The target is a bacterial CheW-like domain-containing protein. Its binding site is a largely hydrophobic surface built from several strands, a neighboring helix and the loops around them. The binder is an 89-residue helical miniprotein. All structures and binding effects described here are computed, and none has been tested by experiment.

Target sequence: MKGDKIIIALDAGKFAIQTTAVAGVVEVEKLPFLPGRAGFVTGIISFRNEPVAVVDLAMALGDFSPAERSTHKVIVLRDKGRTLGMDIGEAALSFLWDEEIGGKTTDEKGLFTSGRIYAKDSTIEIIDWPALFNETSRMLTTEENVKKSPNS

Starting binder sequence: MKKYKNLSEEELKELVEEIFDAEEITEEIVEKIKILFNQPNFQEYQEKYYKDKGDDEEKKRFERKWRIVLEVALFGGNLKEFLKARRKR

Backbone model:
């Protein structure tokens, strides 16, 4: 990795993830068919011989009018025991050093963000990918628990 | 270096059936999931397999199994972490 953070430029704004959380970036033309959708969980891919669940970042951040995409860039996030693919679609990404980003960082929390960077020309929201992971896990488990009943 | 050999369509069918008919998620089933996702055309095959299910109950059963596969994937295919997370809930 060549930077302290990945900066992602969505239509809704700029977002950041620490590069230390990034196991890799995979580009695919289409995501595998996923029967039985669960909210913003939109696919599954193979990364280094491992299956990786994929969430649509824009949908997770509240964009419920998805544009058609000709390609998907999936940022694979990993720490001790957790793995999540984050589909940014065709959005631009850059690896930047903290010195290049500059600005002042605050702990302003949102639904799936943990802080903000107030750079000279833009505000960058820091993705709380553990929060995103936890909500994804909850959604998948909740649907499974309902389906365990043999009669309903 | 290629870790998994390419399977025939009949071998893929057997593999999908073994994963989706399993009553428990074991280390063997986790390894079979990894084999499946390393096949060149797994997406095309799973779509065909899903569409070939005859009724809505078979399709719903297939969908439930996919949610379990996704859950296993969240923990990197680590069965111990998957089972630990399920107990915590």
């Amino acid at each position: 990795m060549k930077g302290d953070k990945i900066i992602i430029a969505l239509d809704a704004g700029k977002f950041a993830i620490q590069t230390t959380a990034v196991a890799g970036v995979v580009e695919v033309e289409k995501l595998p068919f996923l029967p039985g959708r669960a909210g913003f969980v939109t696919g599954i891919i193979s990364f280094r011989n491992e299956p990786v669940a994929v969430v649509d970042l824009a949908m997770a951040l509240g964009d419920f009018s998805p544009a058609e995409r000709s390609t998907h860039k999936v940022i694979v996030l990993r720490d001790k025991g957790r793995t999540l693919g984050m589909d940014i679609g065709e959005a631009a990404l850059s690896f930047l050093w903290d010195e290049e980003i500059g600005g002042k960082t605050t702990d302003e929390k949102g639904l799936f963000t943990s802080g903000r960077i107030y750079a000279k020309d833009s505000t960058i929201e820091i993705i709380d990918w553990p929060a995103l992971f936890n909500e994804t896990s909850r959604m998948l488990t909740t649907e499974e628990n309902v389906k365990k009943s043999p009669n309903s | 270096m290629k870790k998994y050999k390419n399977l025939s369509e009949e071998e893929l069918k057997e593999l999908v059936e073994e994963i989706f008919d399993a009553e428990e998620i074991t280390e063997e089933i986790v390894e079979k999931i990894k084999i499946l996702f390393n096949q060149p055309n797994f997406q095309e095959y799973q779509e065909k397999y899903y569409k070939d299910k005859g009724d809505d109950e078979e399709k719903k059963r297939f969908e439930r199994k996919w949610r379990i596969v996704l859950e296993v994937a969240l923990f990197g295919g680590n069965l111990k972490e998957f089972l630990k997370a399920r107990r915590k809930r």

In the starting model, the binder's helix 2 meets the target's strands around I44 and P51, and helix 3 follows the target's loop from K30 to P35. Helix 4 runs from that loop across the strands to the target's helix, which carries F133 and L140.

Trial 1 makes two mutations, F37Y/L70G. The binder's F37, in helix 2, packs against the target's I44 and P51, while its L70, in helix 4, contacts the target's L34, V41, I44, A53 and L140. The variant scores above the starting design, and both mutations are kept. Y37 now rests on the target's P32 and I44, G70 only grazes the surface, and the binder's E47 gains a salt bridge to the target's K30. Removing a leucine from a hydrophobic patch is usually costly, but here it may let the helices settle differently. Neither mutation can be credited alone.

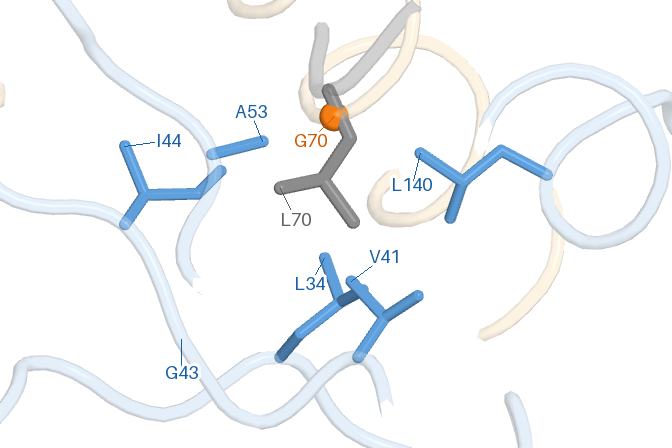
L70G is shown with the target's L34, V41, I44, A53 and L140, with the old side chain in gray, the new one in orange and target residues in blue. Here and below, any dashes link polar atoms that lie close in one sampled model; the text follows the consensus of the predictions, so the two can differ.

Trial 2 is K34R, at a helix 2 lysine that brushes the target's N49 and P51. Computed binding is essentially unchanged, so the lysine stays. The arginine forms a salt bridge with the target's E50, but an exposed ion pair may gain little over the same charges surrounded by water.

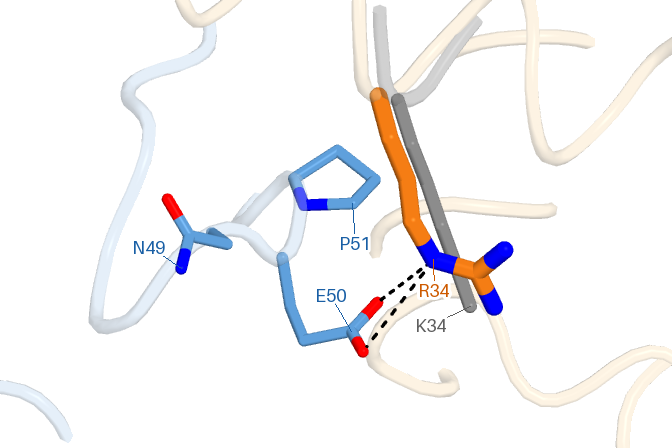
K34R is shown with the target's N49, E50 and P51.

Trial 3 reverses a charge in helix 4 with R67E, where the arginine lies against the target's L140. The variant scores below the best design so far and is dropped. The glutamate still touches L140, while the binder's Q46 loses contact with the target's P32. One possible cause is repulsion from the target's nearby E143.

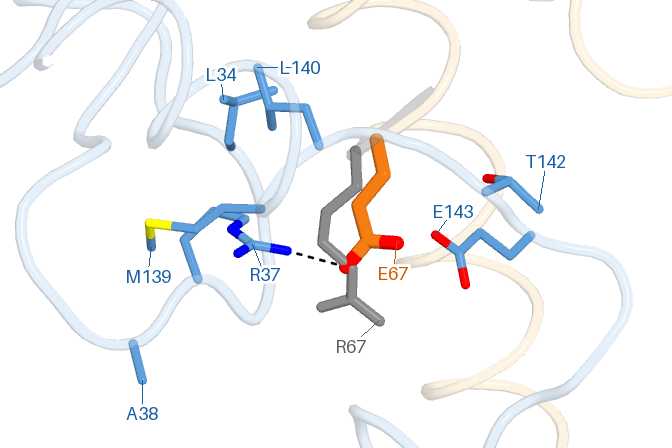
R67E is shown with the target's R37, A38, M139, L140, T142 and E143.

In trial 4, F75D replaces a helix 4 phenylalanine that packs against the target's F133. Computed binding goes down sharply, and the mutation is rejected. The variant has no reliable modeled placement on the target. Aspartate probably fails because it removes aromatic packing and puts a charge against a nonpolar ring.

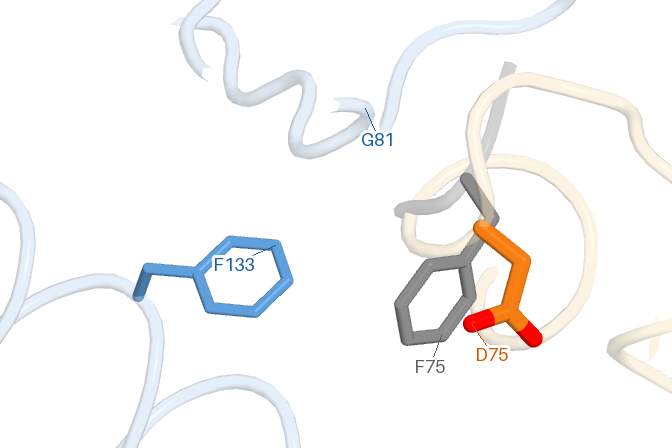
F75D is shown with the target's G81 and F133.

Trial 5 combines A73W/G77I. The binder's A73, in helix 4, sits on the target's P51, V52 and A53, and G77, in the following loop, lightly touches P51. The pair scores far below the best design so far and is discarded. Again the model cannot place the binder with confidence. Tryptophan may be too large to fit against the strand, or isoleucine may distort a turn that needs glycine; the trial does not separate these explanations.

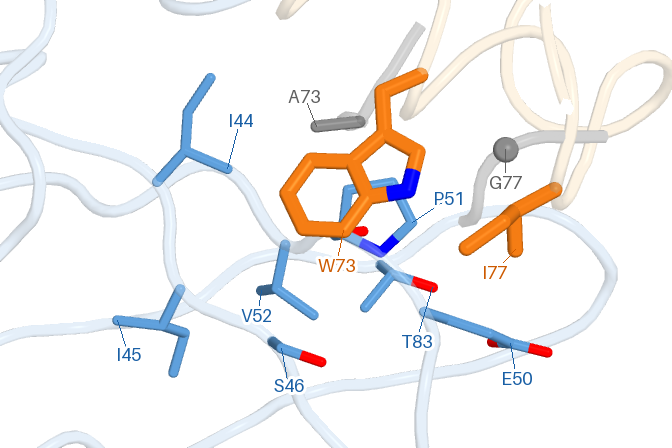
A73W/G77I is laid onto the earlier design's pose, beside the target's I44, S46, P51, V52 and T83.

Trial 6 is Q46L, in helix 3. The glutamine packs on the target's P32 and F33 and hydrogen bonds to the backbone of F33. Computed binding goes up substantially, and this variant becomes the best design so far. Leucine keeps the packing on F33, and the binder's Q43 and E47 now pack there too, while its V69 reaches the target's I44. The hydrogen bond and the binder's E47 salt bridge are lost. A nonpolar side chain that favors helices apparently suits this hydrophobic loop better than the polar one did.

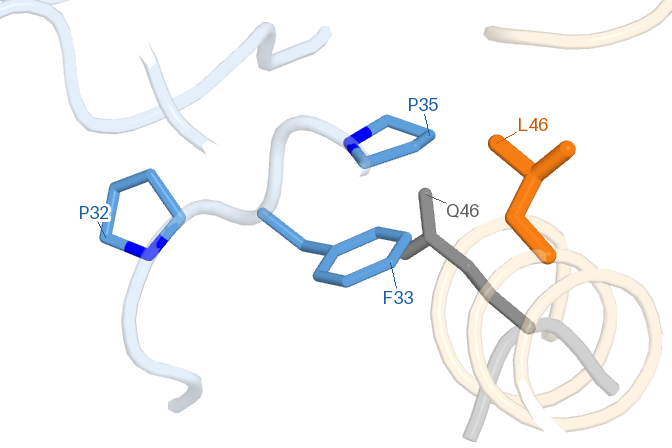
Q46L is shown with the target's P32, F33 and P35.

Trial 7 pairs Q43S/L83E. The binder's Q43, in helix 3, hydrogen bonds to the backbone of the target's L31 and packs on P32 and F33, whereas its L83, in helix 5, has no lasting target contact. The variant scores about level with the best design so far, and neither mutation is kept. Serine touches the target's P32 and bonds to the F33 backbone instead, which suggests that a shorter polar residue can do similar work.

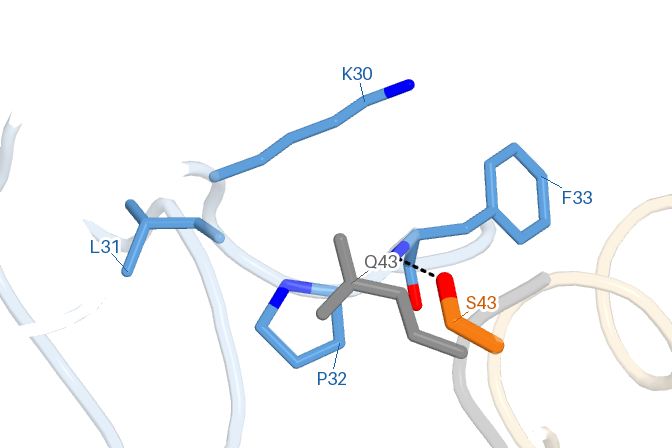
Q43S is shown with the target's K30, L31, P32 and F33.

Trial 8 makes K80E, at a helix 5 lysine with no steady target contact. Computed binding holds steady, and the mutation is set aside. The glutamate also finds no partner, so the charge here seems to matter little.

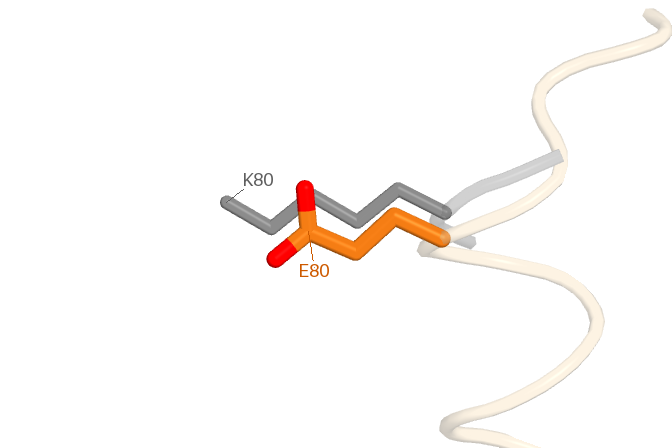
K80E is shown, with no target residue close enough to draw.

In trial 9, R64L changes a helix 4 arginine that leans on the target's E144. The result is a near tie with the best design so far, which keeps its arginine. Leucine only skims the target's T142, so the contact with E144 appears dispensable.

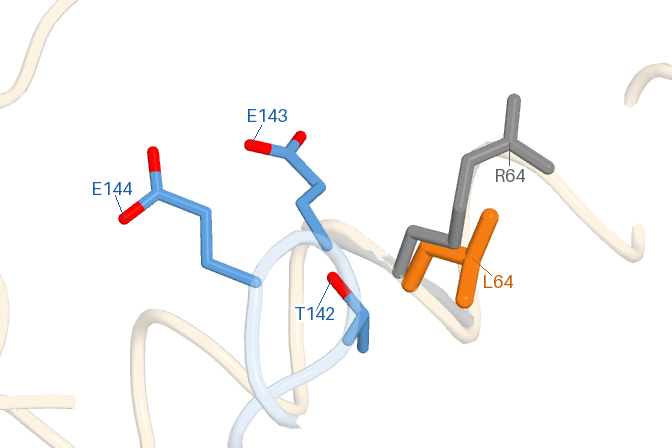
R64L is shown with the target's T142, E143 and E144.

Trial 10 is E14K, at a helix 1 glutamate away from the interface. Computed binding barely moves, and E14 remains. Lysine is likewise out of reach of the target, which probably explains the tolerance.

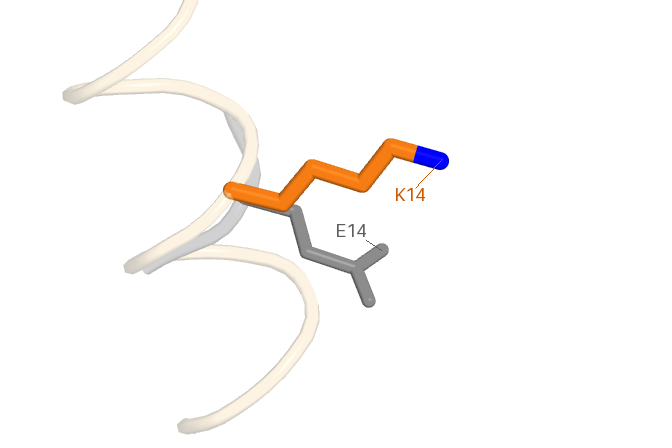
E14K is shown, with no target residue near enough to include.

Trial 11 removes a charge from helix 1 with D21N, where the aspartate does not engage the target. The variant scores about the same and is not adopted. Asparagine has a similar shape and adds no contact.

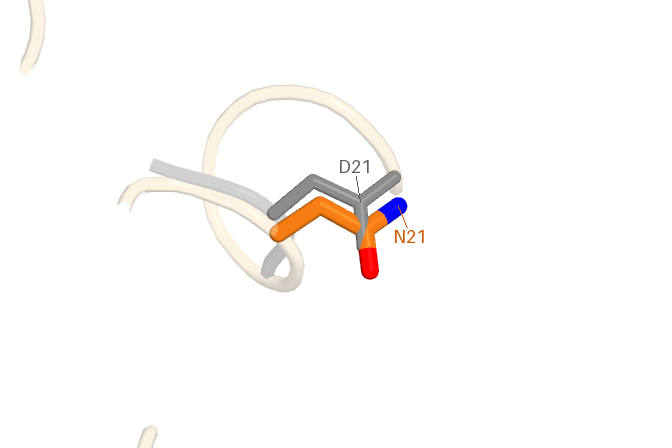
D21N is shown, with no target residue within drawing range.

Trial 12 makes K3D in the binder's N-terminal loop, where the lysine touches the target's N49. Computed binding shows no clear change, and K3 is retained. Aspartate loses the contact, implying that it contributes little.

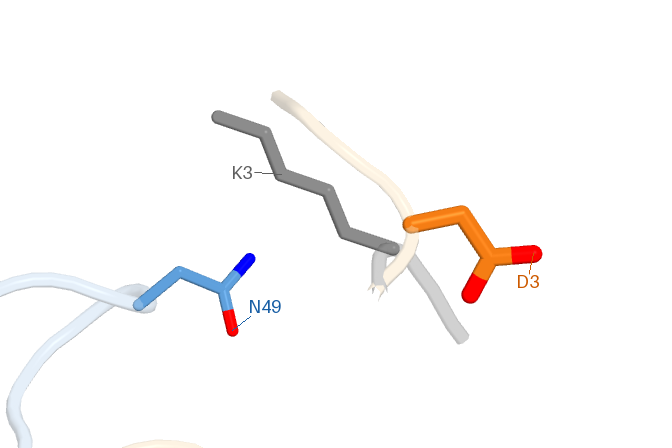
K3D is shown with the target's N49.

Trial 13 is L12M, at a helix 1 leucine with no regular target contact. The variant scores above the best design so far and replaces it. Methionine does not reach the target either, but contacts shift elsewhere. The binder's Q43 hydrogen bonds to the backbone of the target's I44 in place of L31, L46 gains the target's P35, and A73 gains the target's I44. Repacking within the binder could be responsible, though the contacts do not establish a cause.

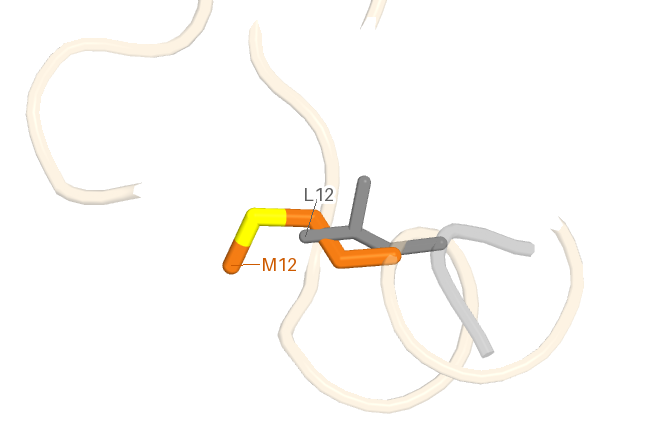
L12M is shown, with no target residue close enough to appear.

Trial 14 tests A73L, where the binder's alanine now lies on the target's I44, P51, V52 and A53. Computed binding goes down, so the alanine stays. Leucine keeps I44 and P51 but loses V52 and A53, and contacts along the binder's helices 2 and 3 rearrange. The larger side chain probably props helix 4 away from the strand.

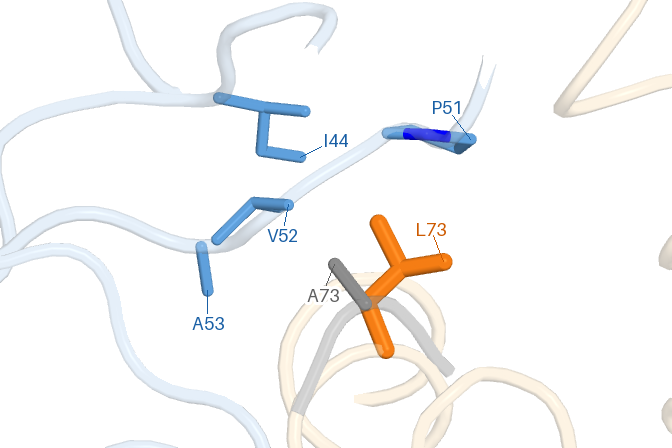
A73L is shown with the target's I44, P51, V52 and A53.

In trial 15, E44N alters a binder glutamate in helix 3 that packs against the target's K30 and forms a salt bridge with it. The variant scores on a par with the best design so far and is not carried forward. Asparagine keeps the packing without the ion pair, suggesting that this salt bridge adds little.

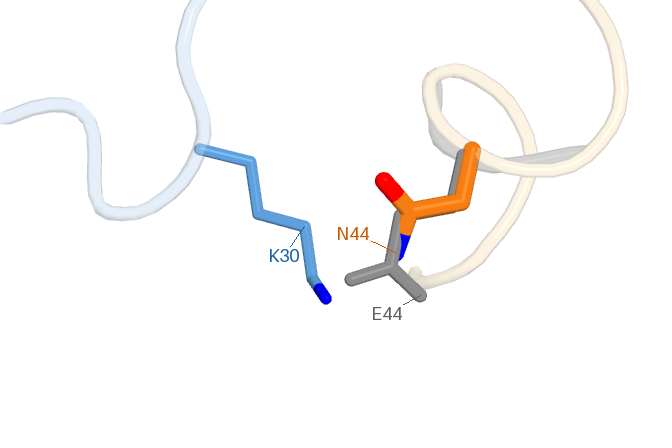
E44N is shown with the target's K30.

Trial 16 makes A73S, at the binder alanine resting on the target's I44, P51, V52 and A53. Computed binding stays about where it was, and alanine is retained. Serine preserves all these contacts. Taken with the leucine and tryptophan variants, this suggests that small size matters more here than strict hydrophobicity.

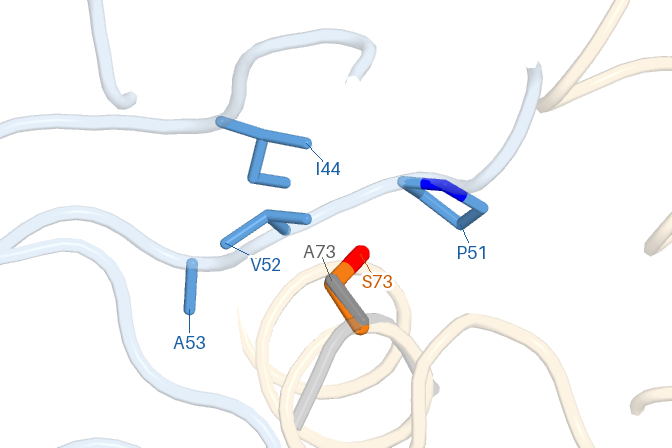
A73S is shown with the target's I44, P51, V52 and A53.

The best design overall comes from trial 13 and carries L12M/F37Y/Q46L/L70G. It scores far above the starting design, and its interface is predicted with confidence.

Final binder sequence: MKKYKNLSEEEMKELVEEIFDAEEITEEIVEKIKILYNQPNFQEYLEKYYKDKGDDEEKKRFERKWRIVGEVALFGGNLKEFLKARRKR

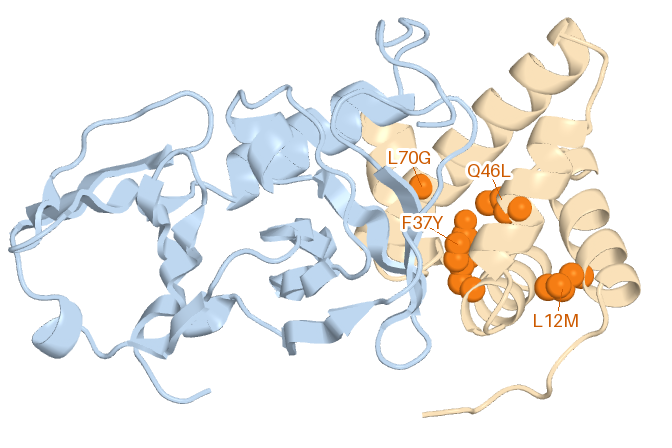
The final complex is shown with the target in pale blue, the binder in pale orange and the side chains that differ from the start as orange spheres.

The predictions favor a binder that fits closely over three hydrophobic regions of this target. At the target's F33 and P35, they favor leucine over glutamine at binder position 46, alongside the aromatic binder residues Y50, F62 and W66. On the strands bearing the target's I44, P51, V52 and A53, binder position 73 is best kept small, as alanine or serine. Tyrosine at binder position 37 and glycine at 70 are favored as a pair. At the target's helix, the binder's L74 packs among F133, T136, S137 and L140, although it is never varied, and an aromatic residue at binder position 75 covers the target's F133.

Arginine is preferred to glutamate at binder position 67, where in the final model it hydrogen bonds to the backbone of the target's R37, M139 and T142. Salt bridges to the target's K30 and E50 make little predicted difference, as do the charge changes tried away from the interface, although a distant hydrophobic position such as binder residue 12 can matter. The predictions argue against bulk at binder position 73 and against acidic side chains at 67 and 75.